Researcher: The target is a bacterial DUF3291 domain-containing protein: MKLAQLNIALSKYPLDAPEIKDFIDNLDLVNGIAEQSEGFVWRLKDESGDATNIKLFDDPNMIVNMSVWDNVDALKNFMFRTHHRDFMRRKGEWFHRLAEDTYVLWWVEDDHQPTPEEALERLQHLRENGDTPYAFTFKTNFAAKDLGE

The starting binder is a nanobody: QVQLQESGGGLEQAGDSLRLSCAASGLTFNNYNIGWFRQAPGKEREFVAYISWRYGVAYYTNSVKGRFTISRDNAKNTVYLQMNSLKPEDTAVYYCARSKRGSSSVNEKYYDYWGQGTQVTVSS

Backbone model:
Amino acid sequence: MKLAQLNIALSKYPLDAPEIKDFIDNLDLVNGIAEQSEGFVWRLKDESGDATNIKLFDDPNMIVNMSVWDNVDALKNFMFRTHHRDFMRRKGEWFHRLAEDTYVLWWVEDDHQPTPEEALERLQHLRENGDTPYAFTFKTNFAAKDLGE
Amino acid sequence: QVQLQESGGGLEQAGDSLRLSCAASGLTFNNYNIGWFRQAPGKEREFVAYISWRYGVAYYTNSVKGRFTISRDNAKNTVYLQMNSLKPEDTAVYYCARSKRGSSSVNEKYYDYWGQGTQVTVSS
């Protein structure tokens, strides 16, 4: 099984406003770092090579990022031990803090590419139930074998 | 036929307030960002304010920050521009516009449906 991840972020600004330019201009770099990272499997793209046209939420200011990784450690290494960390630290400059969970992790079959609808269902499950083997966060390290309950 | 209709324009004195409305018929504001633009005599049309669909993220050009407030009522398919502390420089035809699908922009080229405009005149 492989680890799927969804992250959403609500932009404070129109995506062509100067206040969010550093984030927007570096999307290709950050996506490239992910694709070159050990344990990277796949990421959600649209026809333009990013997820800007994905309608997972009814608001174009909601930026959606989804990817698949070999395991939790591979994803953690990308997020916290690469140049991606520098952009995570600046997150408050560009994005609102939301009251509900904005990321979710779940297990998928090795050759499965998750859909935006699947990802939204996992996020909603996490928001309603907290961490479970079905949908979790970095706070709880569920293994794929835990899905059998 | 799709149509955007601005209303609420008029003649005001400097320092007064005015509220513009933008209502849609034959199209929906759901899933779309909405912008207000204005065109003063002899000038190019300029961005004024923007509001996102579901979460209501608002953004303003610098000259109106703190004076104007954009809001939306999704149940009524309507967007508002509350214009406080009006200045003679605010005199313009005000247009509402619906963004292209999936667009988050201050640039008028990313808006595909426009109202006819409403005149706002602010005297000294």
């Amino acid at each position: 099984m492989k680890l799927a991840q969804l992250n959403i972020a609500l932009s404070k600004y129109p995506l062509d406003a100067p206040e969010i330019k550093d984030f927007i201009d570096n999307l290709d770099l950050v996506n490239g770092i992910a694709e070159q990272s050990e344990g990277f499997v796949w990421r959600l793209k649209d026809e333009s090579g990013d997820a800007t046209n994905i309608k997972l939420f009814d608001d174009p200011n909601m930026i959606v990022n989804m990817s698949v990784w070999d395991n939790v450690d591979a994803l953690k290494n990308f997020m916290f031990r690469t140049h991606h960390r520098d952009f995570m630290r600046r997150k408050g400059e560009w994005f609102h803090r939301l009251a509900e969970d904005t990321y979710v992790l779940w297990w998928v079959e090795d050759d499965h590419q998750p859909t935006p609808e699947e990802a939204l269902e996992r996020l909603q499950h996490l928001r309603e139930n907290g961490d479970t083997p079905y949908a979790f966060t970095f706070k709880t390290n569920f293994a794929a074998k835990d899905l059998g309950e | 036929q799709v149509q955007l209709q601005e209303s609420g324009g008029g003649l005001e004195q400097a320092g007064d307030s005015l509220r513009l409305s933008c209502a849609a018929s034959g199209l929906t504001f759901n899933n779309y960002n909405i912008g207000w633009f204005r065109q003063a005599p002899g000038k190019e049309r300029e961005f004024v304010a923007y509001i996102s669909w579901r979460y209501g993220v608002a953004y303003y050009t610098n000259s109106v920050k703190g004076r104007f407030t954009i809001s939306r009522d999704n149940a009524k398919n309507t967007v508002y521009l509350q214009m406080n502390s009006l200045k003679p420089e605010d005199t313009a035809v005000y247009y509402c516009a619906r963004s292209k699908r999936g667009s988050s922009s201050v640039n008028e080229k990313y808006y595909d449906y426009w109202g006819q405009g409403t005149q706002v005149t602010v005297s000294s």

How does it sit?

Modeller: All structures and binding changes here are computed, and none is confirmed by measurement. Numbering runs sequentially along each chain, without an antibody scheme. The nanobody mainly covers two target stretches, L10 to E19 and D58 to M62. Its CDR1 touches target D58 and P60, CDR2 spans both stretches, and CDR3 hydrogen-bonds to target L15, D16 and N61. This design is our first reference, meaning the best so far.

Researcher: Is N31S+Y50G+Y55V expected to increase affinity for the target?

Modeller: No; a large decrease is expected, with no reliable pose. In the reference, binder N31 touches target D58, Y50 lies on target P14 and hydrogen-bonds to N61, and Y55 covers target L10, D59 and M62. Removing two aromatic rings probably strips away much of the packing, though the edits cannot be judged separately.

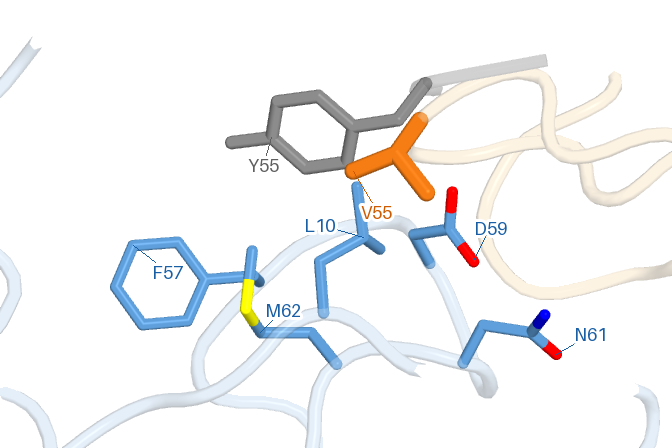
Y55V overlaid on the reference pose near target L10, D59 and M62, with the old side chain gray, the new one orange and target residues blue. Each close-up shows one of several predicted models, with close polar atoms joined by dashes; the text goes by what most predictions agree on, which may be fewer bonds.

Researcher: Would the binder bind better or worse after R101K+S103K?

Modeller: Better, by prediction. In CDR3, R101 sits against target K55, positive beside positive. K101 is still positive but rests against target I54 instead, which may ease the repulsion. Binder position 103 only grazes target P60 before and after. The pair is carried forward as the new reference.

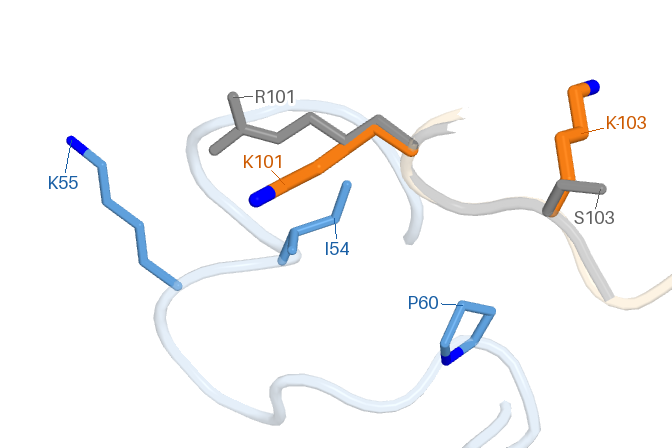
R101K+S103K with target I54, K55 and P60.

Researcher: After Y59G+N107L, does it bind more or less avidly?

Modeller: Far less avidly, the model suggests, and it finds no dependable pose. Binder Y59, in CDR2, lies across target Y13, P14, A17 and E19 and hydrogen-bonds to E19. Glycine has no side chain to do either. Binder N107 merely brushes target D16, so the missing ring is the likelier cause.

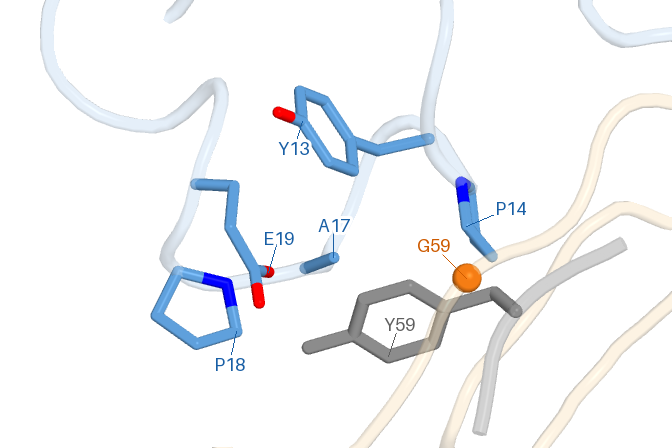
Y59G with target Y13, P14, A17 and E19.

Researcher: Does Y59W+S104D+V106I leave binding intact?

Modeller: No, predicted binding is severely impaired and the pose is uncertain. Binder S104 fits closely between target L15 and P60, hydrogen-bonding to the L15 backbone and to N61. Aspartate there may bury a charge near an already acidic surface. Tryptophan may be too large for the site of binder Y59, while V106I enlarges a side chain lying on target P14. Any of them could contribute.

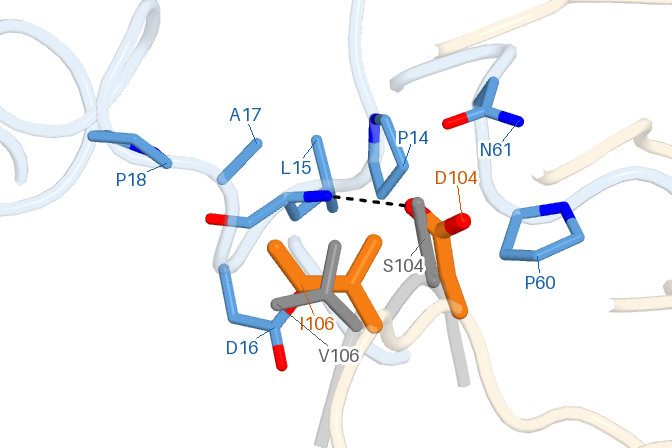
S104D and V106I with target P14, L15, D16, P60 and N61.

Researcher: Does W53G+V57Q+S105Y impair binding?

Modeller: Yes, heavily in the prediction, which gives no trustworthy pose. In the reference, binder W53 leans on target D58, V57 on target L10 and K12, and S105 hydrogen-bonds to target D16. The edits remove a ring, make a hydrophobic contact polar and put bulk in place of a small hydrogen-bond donor, all plausible costs.

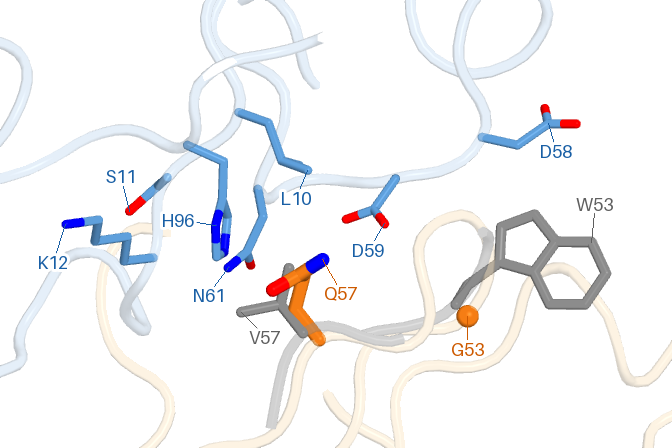
V57Q and W53G overlaid on the reference pose near target L10, K12 and D58.

Researcher: Is G102N+V106I expected to increase affinity?

Modeller: Yes, an increase is expected. Binder G102 hardly reaches the target, whereas N102 rests against target D50 and I54. I106 keeps valine's packing on target P14 and its backbone hydrogen bond to D16. Binder Y55 also gains contact with target F57. Fuller packing may explain the gain, and V106I alone seems unlikely to account for the earlier loss. Both edits join the reference.

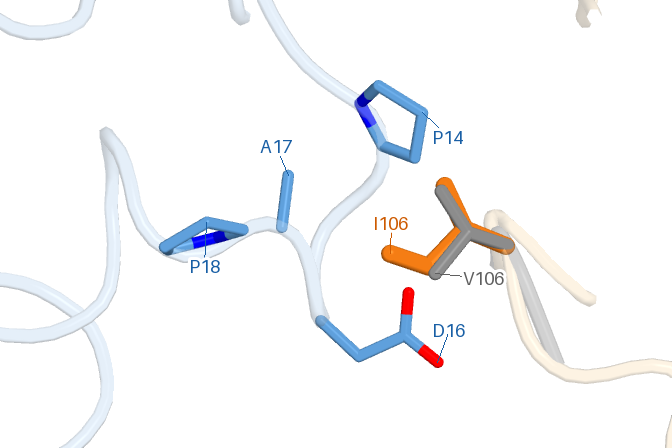
V106I with target P14, D16, A17 and P18.

Researcher: Would it bind better or worse after Y55F+A58T+Y110N?

Modeller: Better, as modelled, and this becomes the reference. Binder F55 keeps the tyrosine's packing on target L10, F57, D59 and M62, and its backbone hydrogen bond to D59. The hydroxyl thus looks dispensable on this largely hydrophobic patch. Binder positions 58 and 110 still only skim target K12 and D16, respectively. The contacts themselves do not explain the gain.

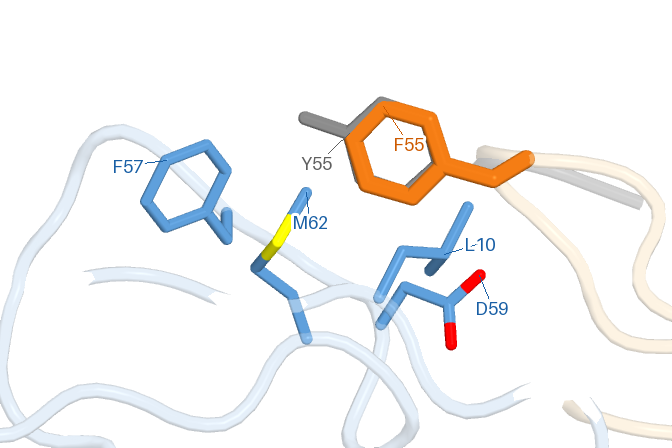
Y55F with target L10, F57, D59 and M62.

Researcher: After N33I+K101R, does it bind more or less avidly?

Modeller: Apparently neither; predicted binding looks unchanged, so the reference stays. In CDR1, I33 sits more fully on target P60 than asparagine does, and binder N30 and N31 gain contacts with target D58. Binder position 101 now has no lasting contact as either lysine or arginine. Added contacts do not necessarily make a better design.

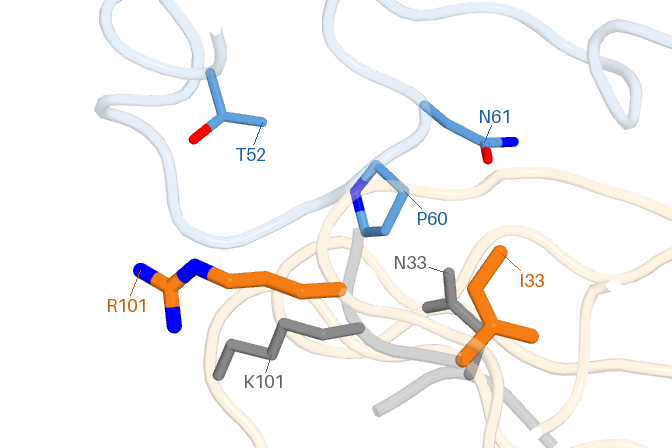
N33I+K101R with target T52, P60 and N61.

Researcher: Does Y59S+N102L leave binding intact?

Modeller: No, a large loss is predicted. Binder S59 reaches only target P14, giving up Y13, A17 and the hydrogen bond to E19. Binder N102 only grazes target P60 in this reference, while L102 meets target I54, and I106 picks up target A17. Those additions apparently cannot replace the tyrosine's broad coverage.

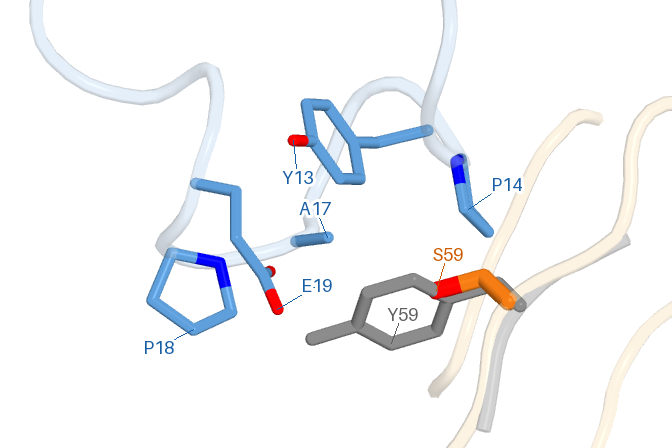
Y59S with target Y13, P14, A17 and E19.

Researcher: Does W53N+Y59H impair binding?

Modeller: No; predicted binding is about the same, and the reference is kept. Binder N53 trades tryptophan's packing on target D58 for a hydrogen bond to its backbone. H59 holds target Y13 and P14 but loses A17 and E19, while binder I106 again reaches A17. The E19 hydrogen bond is therefore dispensable in this combination, perhaps because a flat ring of similar size remains.

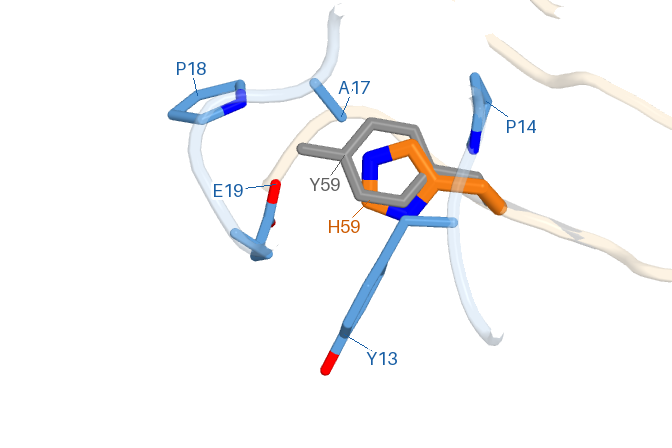
Y59H with target Y13, P14, A17 and E19.

Researcher: Is Y59K+S104N+N107D expected to increase affinity?

Modeller: No; a steep decrease is expected, without a convincing pose. Lysine at binder position 59 could in principle pair with target E19, but offers no flat face for Y13 and P14. Asparagine may crowd the snug site of binder S104, and D107 puts a negative charge near target D16. Their shares are unresolved.

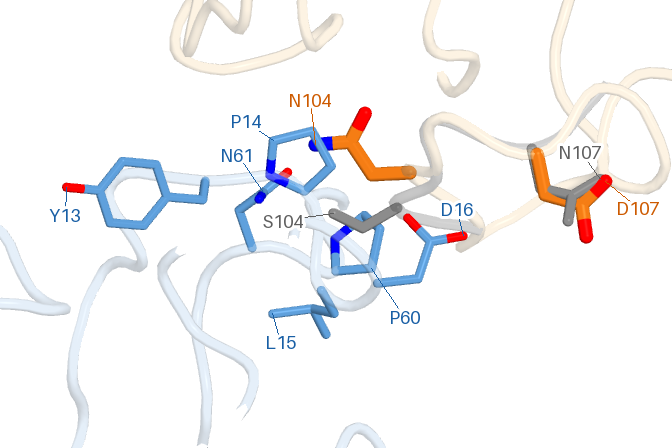
S104N and N107D overlaid on the reference pose near target L15, D16, P60 and N61.

Researcher: Would it bind better or worse after T58S+Y59L?

Modeller: Much worse, according to the prediction. Binder position 58 stays at the fringe of target K12. L59 retains target Y13 and P14 but loses A17 and E19, while binder V57 gains target Y13. Histidine touches the same residues as leucine in a design that holds up, so ring shape may matter more than hydrophobicity, although the accompanying edits differ.

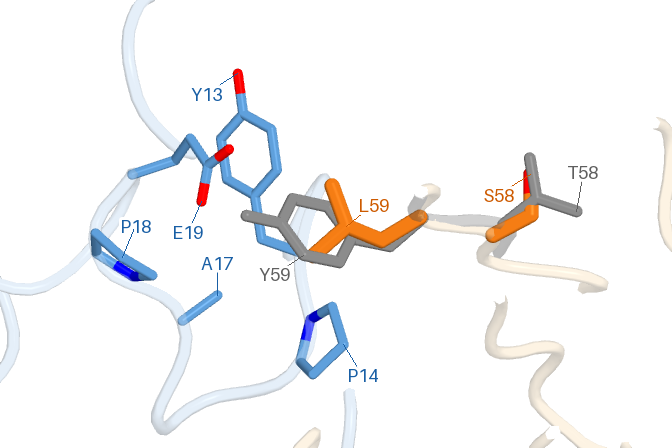
Y59L and T58S with target Y13, P14, A17 and E19.

Researcher: After S52A+R54K+S104D, does it bind more or less avidly?

Modeller: Far less avidly in the model, with no settled pose. Alanine lacks the hydroxyl with which binder S52 can bond to target D59. Binder R54 packs against D59 and bonds to it through the backbone, which lysine could preserve. S104D again brings a charge beside target L15 and P60, making it a recurring suspect, though never an isolated one.

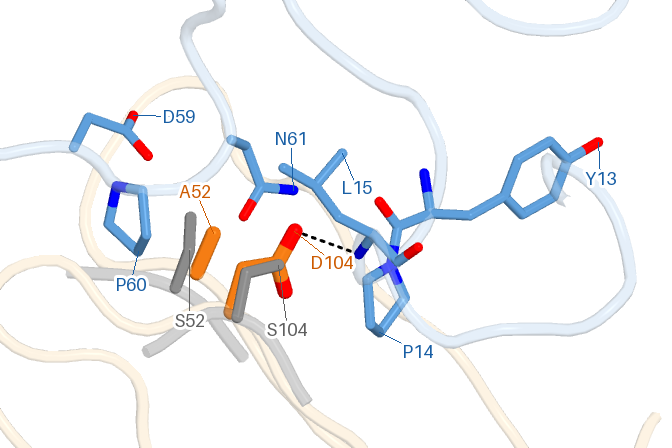
S104D and S52A with target L15, D59, P60 and N61.

Researcher: Does Y50L+W53H+S105N leave binding intact?

Modeller: No, it is predicted to impair binding, though less severely. Binder L50 keeps target P14 but loses the packing and hydrogen bond with N61. H53 slips off target D58, and binder S104 loses a hydrogen bond to the target L15 backbone. N105 still bonds to target D16, and binder N31 and N107 gain bonds to target D59 and D16, respectively, seemingly too little to compensate.

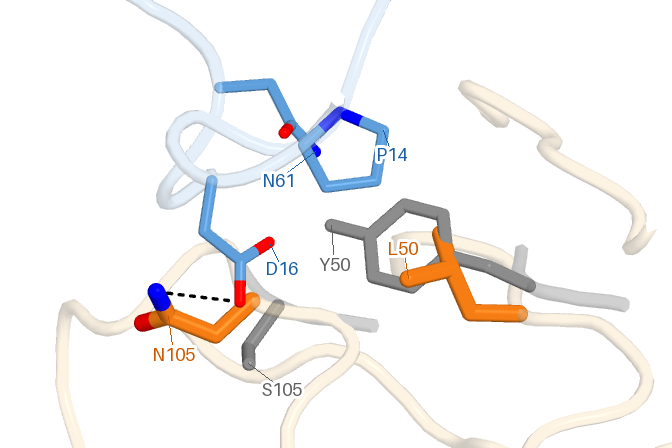
S105N and Y50L with target P14, D16 and N61.

Researcher: Does N31K+V57N impair binding?

Modeller: Yes, the computed loss is large. Binder position 31 scarcely touches target D58 either way. Binder V57 nestles against target L10 and N61 in this reference, whereas N57 hydrogen-bonds to target H96 instead. Binder W53 gains a bond to the target D58 backbone, but S52 and R54 lose theirs to target D59, and F55 leaves target F57. The valine probably helps seat the whole of CDR2.

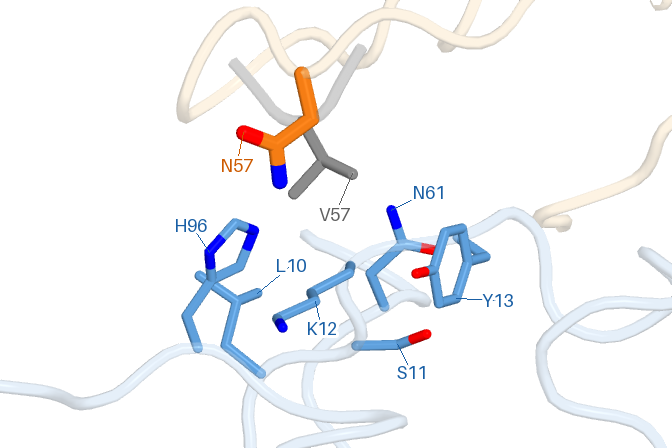
V57N with target L10, K12, N61 and H96.

Researcher: Is V57Y+Y59N+K103L expected to increase affinity?

Modeller: No; a large decrease is expected, and no pose is credible. Tyrosine may overfill the space binder V57 occupies beside target L10 and N61, while N59 removes the ring over target Y13 and P14. Binder K103 has only a glancing contact with target P60, so the CDR2 edits are the likelier causes.

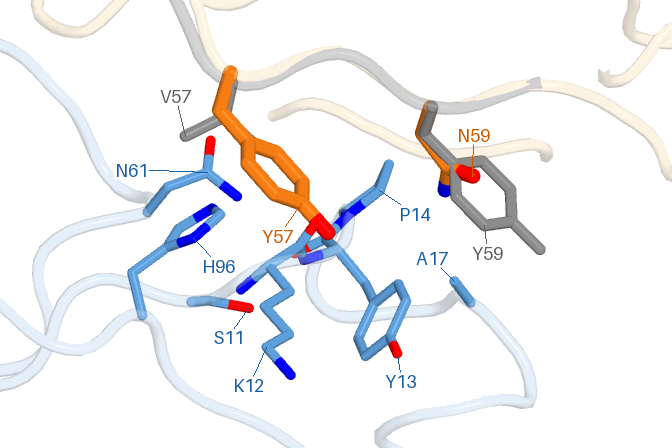
V57Y and Y59N overlaid on the reference pose near target K12, Y13, P14 and N61.

Researcher: Which design is best overall?

Modeller: The one carrying Y55F+A58T+R101K+G102N+S103K+V106I+Y110N: QVQLQESGGGLEQAGDSLRLSCAASGLTFNNYNIGWFRQAPGKEREFVAYISWRFGVTYYTNSVKGRFTISRDNAKNTVYLQMNSLKPEDTAVYYCARSKKNKSSINEKNYDYWGQGTQVTVSS

It is predicted to bind far better than the start, with moderate confidence in the interface. Its framework K65 also forms a salt bridge with target E19.

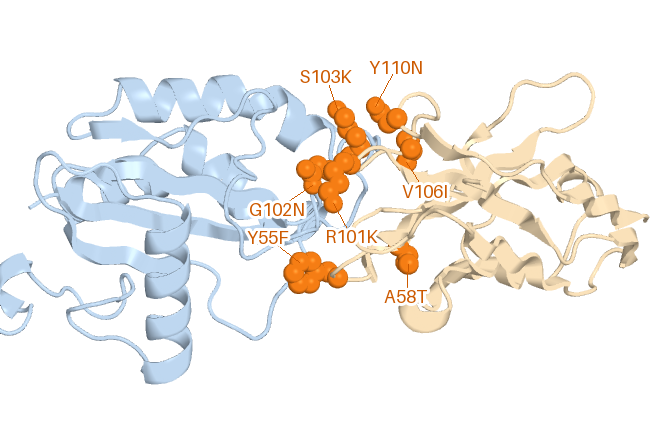
The final complex, with the target pale blue, the binder pale orange and side chains that differ from the start as orange spheres.

Researcher: What does this target want from a binder?

Modeller: The predictions favor an interface carried by CDR2 and binder positions 104 to 106, though every design combines edits, so individual preferences are inferred. On the binder, they favor phenylalanine at 55 over the target's L10, F57 and M62 patch, and compact, hydrophobic valine at 57. Position 59 suits tyrosine over target Y13 and P14, with histidine tolerated alongside W53N. Position 50 suits tyrosine bridging target P14 and N61, and 106 suits isoleucine or valine against P14. Small hydrogen-bonding serines suit binder positions 52, 104 and 105, facing target D59, L15 and N61, and D16, respectively.

They disfavor losing the rings at binder positions 50, 55 and 59, putting polar or bulky side chains at 57, and enlarging or charging 104. The gains come from conservative edits within this core together with changes at its edge.